# Designing a minibinder for an SOS response-associated peptidase

The target is the SOS response-associated peptidase from Verrucomicrobium: MCGRFRYRGMTIESDELKHVPGLEIRKAFPPRFNIAPTQLSPIVRATKDGGHEVEALRWGLLPFWAKDQSFGAKTINARAETVPEKPAFRNAFRFRRCLVLSHGFFEWETTPTGKQPWLFTLPGESLMVFAGLWESWTPKDAPPETPPTETFSILTTTATTRGAWIHDRFPVVLAPEDWVHWMDDSISPQELERLVQKVQTGHAATEMNQWPVTRKMSNARYEAPDAVEPLSTQGKEGTDLLL

Starting binder: MTRRDSAELASGLEVELVQEGRTATVRLRDADGEVVELLTRRLRYPDRPPRIDVEDDPDRPDGPLVVNAWSGTFQIDAADRAAALERLRERRRR

Predicted starting complex, target first:
Amino acid sequence: MCGRFRYRGMTIESDELKHVPGLEIRKAFPPRFNIAPTQLSPIVRATKDGGHEVEALRWGLLPFWAKDQSFGAKTINARAETVPEKPAFRNAFRFRRCLVLSHGFFEWETTPTGKQPWLFTLPGESLMVFAGLWESWTPKDAPPETPPTETFSILTTTATTRGAWIHDRFPVVLAPEDWVHWMDDSISPQELERLVQKVQTGHAATEMNQWPVTRKMSNARYEAPDAVEPLSTQGKEGTDLLL
Amino acid sequence: MTRRDSAELASGLEVELVQEGRTATVRLRDADGEVVELLTRRLRYPDRPPRIDVEDDPDRPDGPLVVNAWSGTFQIDAADRAAALERLRERRRR
């Protein structure tokens, strides 16, 4: 389960997304070192013909039939292999795909002494974009003016060789040339099927750095800059876990 | 401006999503062009085209209907669909 990531922040003047046409950035997003389920995080989605926006959505996708917000605990990840068929995801997969912005994700290695978190990043800690889905949900009996709860899920796939010994599932990381295509709701179901297959194998080709981090990350509320530092700079925590 | 998309149901009727301003209306249309409205909702994204997919069980022509569009997902339960079909039949008899 891919349940934690970090984000280095964004300003209105940021150009990491300059290749996304018609992008509206209405506010800054501060750095976050430990984004967990139920929290808001910036995503990019299509808004109109050729336009896009950055919005903060809640992590844990709520399909239209969900009874309440607690359902989102089951829907933080969507398996790319089955996403076209799963009732929780198939409607969003068809028309409501998004980019989930990050600068790395965490996964836990099972060891004889407990669970050891690792941070995975792209070279230079550059922007790491996950393939996502989003939904707009209101309770069944809500008044007409009730603002919807907007939520997202992150697609996952089988981990590749460099990280598979740590965890068997990783988020689907999109190459920049796939960002706009992923969000394009006009592509056919057949083209969408091909796109999902492409981005799964593209993840396999992504070169990532990985290093162990403090076990304080096991607390979902831990929020400090040392959350992303290699253990070799933080003392002997996890020293026997490096191979 | 009015924009629309439609899909054919297993029964041979059409379901249609009609967008006008910030309003979306889901309705049924028969072969003679008679229509009955199923529901109306306000749109969050009125500039998006009304592209739809429909989930319909061919063995249950009066069962629930799910209309999935970029602008939202619209569920019509079996009772509301049945009531709409009866209104359509009454119009044909009159």

All structures and binding effects here are a model's informed guesses, not measurements.

## The strand facing the target's F95

Trial 1. Binder N68, on a strand, hydrogen-bonds to the target's R96 and N91 backbone and rests against N91 and F95. Gain, loss or no change from swapping N to L at position 68?

Prediction: Loss. No reliable pose emerges, perhaps because leucine's side chain cannot hydrogen-bond. The starting design remains the template, the best design so far.

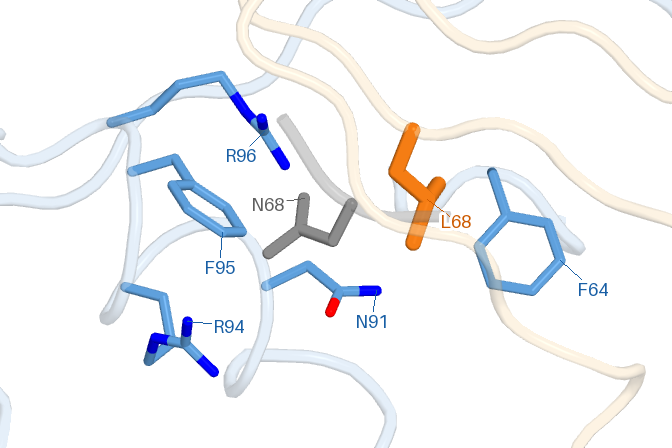
N to L at position 68 near target N91, F95 and R96, with the old side chain gray, the new orange and the target blue. Each close-up shows one of several predicted models, with close polar atoms joined by dashes; only those that persist from model to model count as bonds in the text.

Trial 2. With E instead of N at position 68, a carboxylate replaces the amide linking target N91 and R96. Is affinity likely to rise or fall?

Prediction: Likely to fall. Placement is again uncertain. Glutamate might complement R96, but its side chain cannot donate a hydrogen bond to N91's backbone.

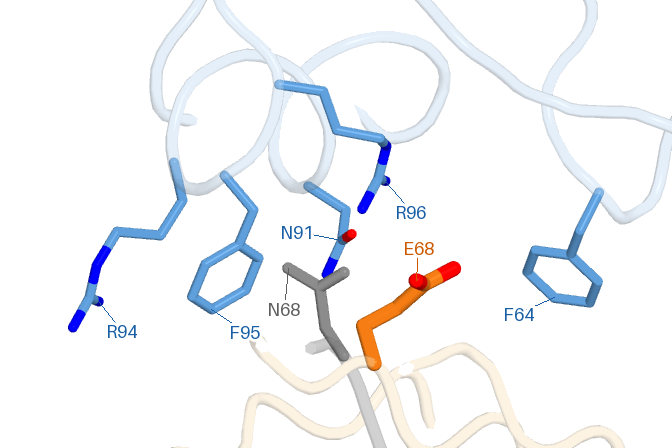
N to E at position 68 near target N91, F95 and R96.

## The loops

Trial 3. Binder L43 sits in a loop without steady target contact. Does swapping L to I at position 43 enhance binding?

Prediction: Yes, greatly, and this becomes the template. I43 has no steady contact either, but binder R42 now makes a backbone hydrogen bond with target P144 and lies against E145 and P147, while binder R44 stops packing against target E150. Isoleucine's branching near the backbone may reshape the loop.

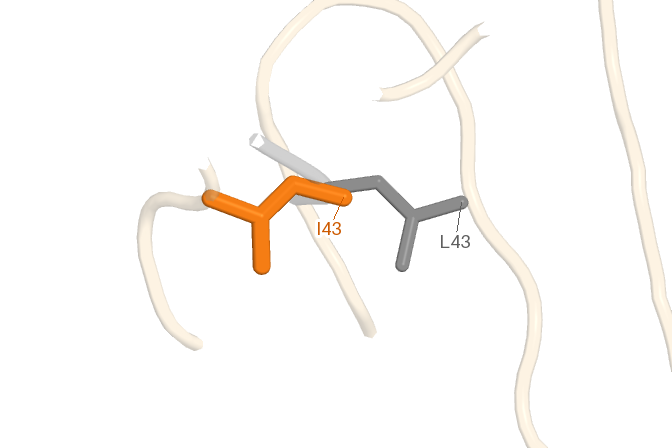
L to I at position 43, with no target residue close enough to draw.

Trial 4. Binder D47, in the same loop, also lacks a lasting partner on the target. Compared with the template, does D to S at position 47 improve binding?

Prediction: No, binding declines. Serine finds no partner, binder Y45 leaves target T47, and binder R48 loses its salt bridge to target D185. Aspartate may help arrange its neighbours.

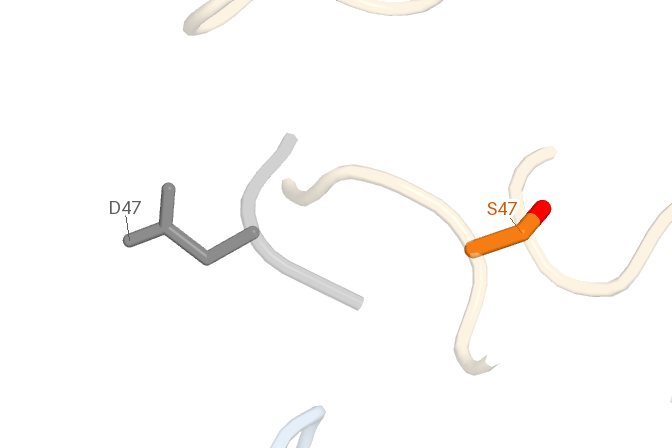
D to S at position 47, with the old binder overlaid on the new pose and no target residue close enough to draw.

Trial 5. In another loop, binder D77 forms a salt bridge with target K140. How does D to P at position 77 affect the favourability of binding?

Prediction: It goes down. Proline makes no steady contact, and the lost charge pair probably outweighs new packing between binder R51 and target F95.

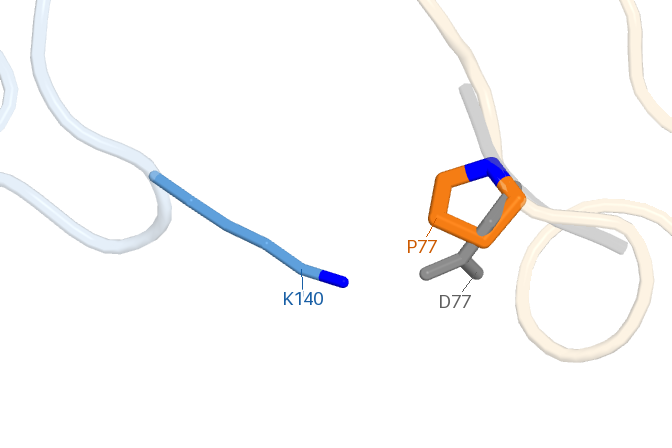
D to P at position 77 near target K140.

Trial 6. Binder loop residue R51 hydrogen-bonds to the target's D185 backbone and leans on S186, though it lies near the like-charged R94. What does R to A at position 51 do to target recognition?

Prediction: Recognition suffers. Alanine only grazes target F95. Arginine's reach and hydrogen bond seem worth the possible repulsion.

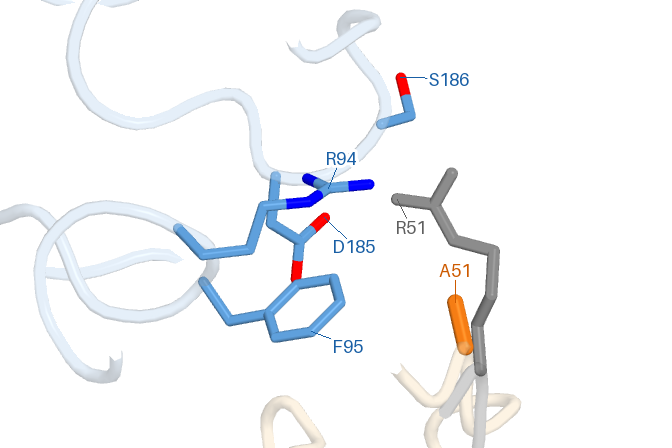
R to A at position 51 near target R94, F95, D185 and S186.

## Around the target's R94, F95 and R96

Trial 7. On a strand, binder T73 nestles against target F64 and N91 and hydrogen-bonds to R96. Gain, loss or no change from T to Q at position 73?

Prediction: A large loss. The model cannot settle on a pose. Glutamine is also polar, but may be too long and flexible for this spot.

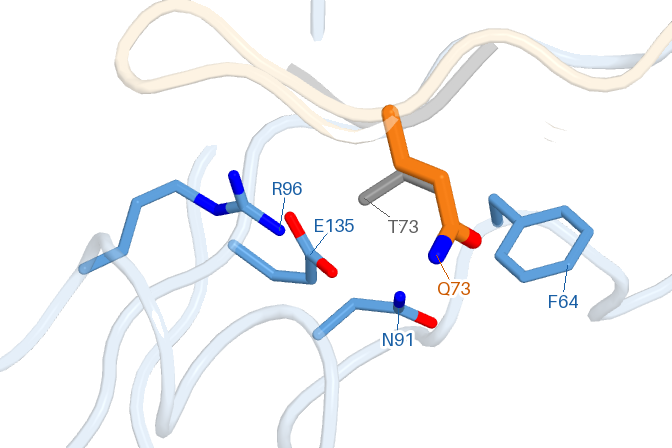
T to Q at position 73, overlaid on the earlier pose, near target F64, N91, R96 and E135.

Trial 8. Binder strand residue A69 hydrogen-bonds through its backbone to target R96. Is A to N at position 69 likely to gain or lose affinity?

Prediction: Likely to gain, and N69 joins the template. The backbone bond persists. Binder T73 adds a hydrogen bond to target E135 and binder D80 a salt bridge to K140, though binder W70 loses its packing on D185. The benefit appears indirect, since the new side chain adds no contact.

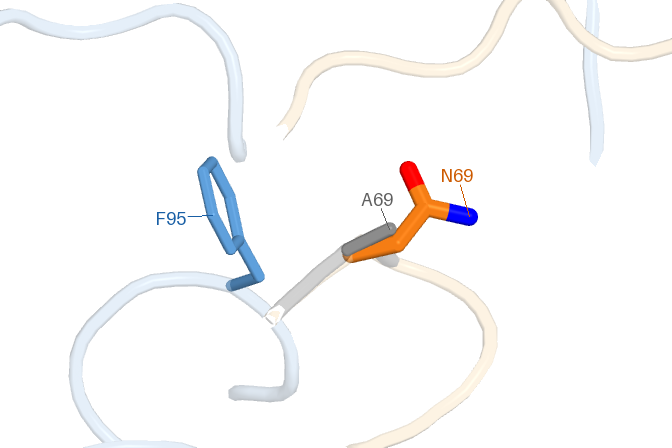
A to N at position 69 near target F95.

Trial 9. From its strand, binder D53 forms a salt bridge with target R94 and touches F95. Does D to V at position 53 enhance binding?

Prediction: No, it sharply reduces binding. Valine still meets F95, but the salt bridge goes, as does the bond from binder T73 to target E135. This positively charged patch seems to prefer an acidic partner.

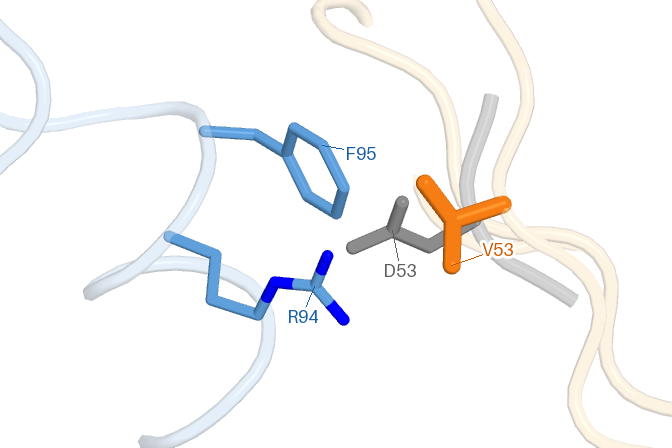
D to V at position 53 near target R94 and F95.

Trial 10. Binder loop residue W70 only brushes target F95, R96, W134 and D185. Does W to P at position 70 improve on the template?

Prediction: Yes, binding improves, and P70 is carried forward. Proline sits against target F95 and D185. Binder Y45 gains packing and a hydrogen bond with target R45, and binder R48 shifts its hydrogen bond from the backbone of target T47 to that of F95. Although binder D47 loses a salt bridge to target K48, the compact, rigid ring probably allows a closer fit.

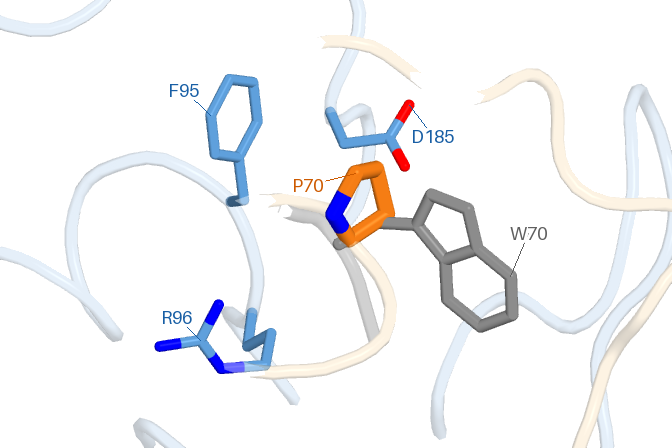
W to P at position 70 near target F95, R96 and D185.

## The loop beside the target's R45

Trial 11. Binder R44 lies near target R45, another positive charge. How does R to Y at position 44 affect the favourability of binding?

Prediction: It goes down. Tyrosine hydrogen-bonds to the target's T146 backbone and meets P148, but three pairings disappear: binder Y45 packing on target E53, binder P49 on target D49, and binder G72's backbone bond to target R96. The new contacts may pull the binder out of position.

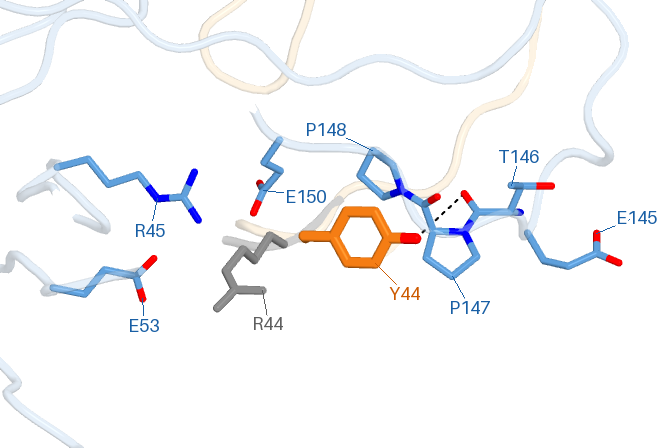
R to Y at position 44 near target R45, T146 and P148.

## The surface from the target's F64 to F95

Trial 12. The template now carries I43, N69 and P70, and its N68 still bonds to target N91 and R96 while touching F95. In this setting, what does N to E at position 68 do to recognition?

Prediction: Recognition suffers badly. No dependable pose is found, suggesting that the accumulated swaps cannot make up for the amide.

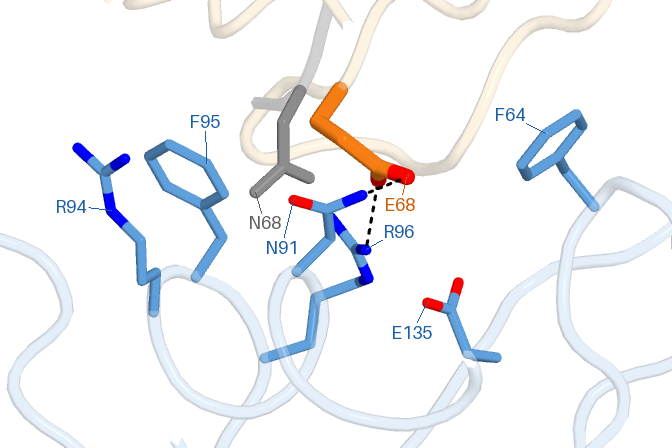
N to E at position 68 near target N91, F95, R96 and E135.

Trial 13. N to F at position 68 puts an aromatic ring where the amide touches target N91, F95 and R96. Gain, loss or no change?

Prediction: A large loss, with the pose unresolved. Phenylalanine could in principle stack with F95, but it adds bulk and gives up both hydrogen bonds.

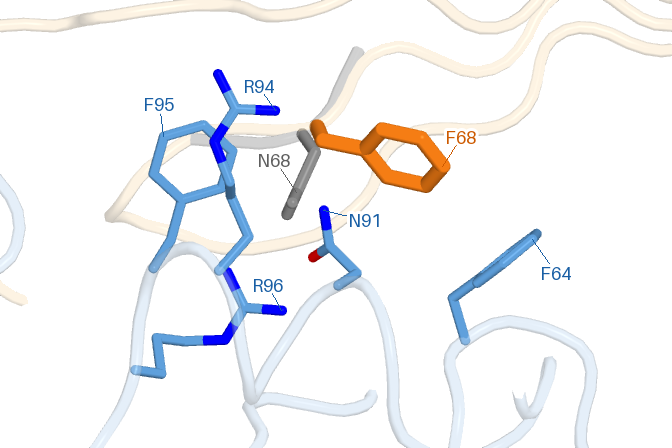
N to F at position 68 near target N91, F95 and R96.

Trial 14. Binder strand residue V66 rests on target F64. Is V to I at position 66 likely to gain or lose affinity?

Prediction: Likely neither, so the template keeps V66. Isoleucine preserves the F64 contact, and binder D47 now touches target K48. Either branched hydrophobic side chain seems to suit the ring.

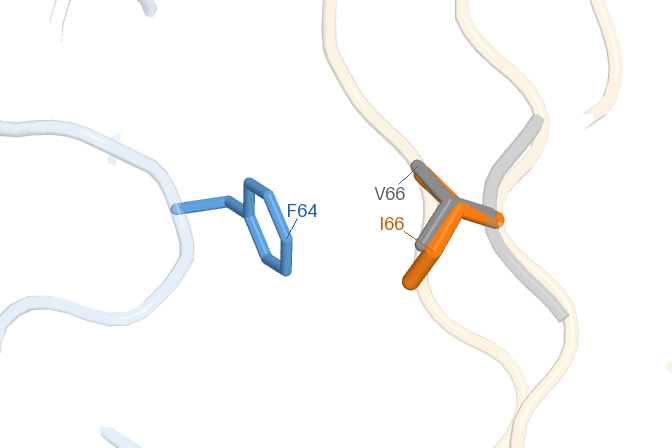
V to I at position 66 near target F64.

Trial 15. Binder P70 sits against target F95 and D185. Does P to I at position 70 enhance binding?

Prediction: No, it reduces binding. Isoleucine keeps only F95. Binder Y45 stops packing against target R45 and E53, and binder R48 loses its bond to F95's backbone. New contacts, including hydrogen bonds from binder R41 and Y45 to the target's backbone, apparently fall short. Proline's advantage over both isoleucine and tryptophan suggests that shape matters more than hydrophobic bulk.

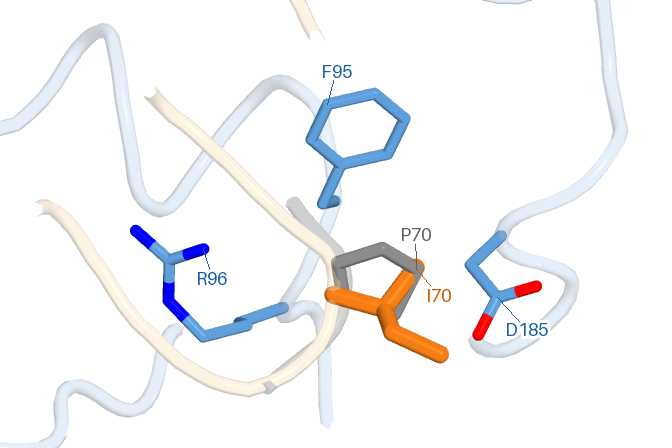
P to I at position 70 near target F95, R96 and D185.

Trial 16. N to R at position 68 replaces the short amide bonded to target N91 and R96 with a long, positive side chain. Does binding improve over the template?

Prediction: No, it declines steeply, and no convincing pose appears. Arginine can donate hydrogen bonds, but is probably too long and may repel R96.

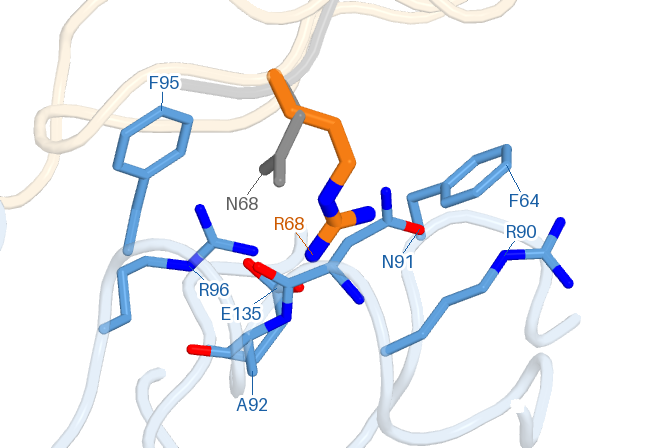
N to R at position 68, overlaid on the earlier pose, near target R90, N91, F95 and R96.

## What the target asks of a binder

The best design comes from trial 10 and carries I43, N69 and P70. It has a confidently modelled interface and is predicted to bind far better than the start.

Its sequence: MTRRDSAELASGLEVELVQEGRTATVRLRDADGEVVELLTRRIRYPDRPPRIDVEDDPDRPDGPLVVNNPSGTFQIDAADRAAALERLRERRRR

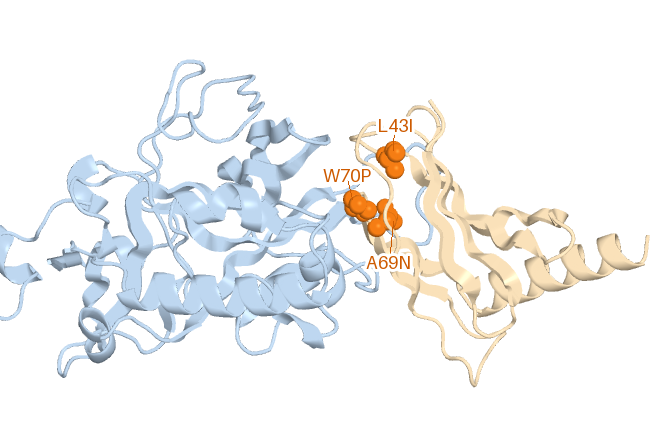
The final complex, with the target pale blue, the binder pale orange and the changed side chains as orange spheres.

The predictions favor short polar side chains at binder positions 68 and 73, where N and T hydrogen-bond to target R96 and pack against N91. Position 70 favors P against target F95 and D185, and position 66 accepts V or I against target F64.

They also favor charge at the edges: binder D77 for target K140, and R51 for target D185. Binder D53 is preferred to valine, although it retains only its F95 contact in the final model. Binder Y45, R48 and E55 contribute contacts with target R45, D185 and R90, respectively, but no trial changes them.

Finally, the predictions favor I43, R44, D47 and N69 in the binder, seemingly for how they position other residues. They argue against longer or hydrophobic replacements at 68, glutamine at 73, bulk at 70, and removing the charge at 44, 47, 51, 53 or 77.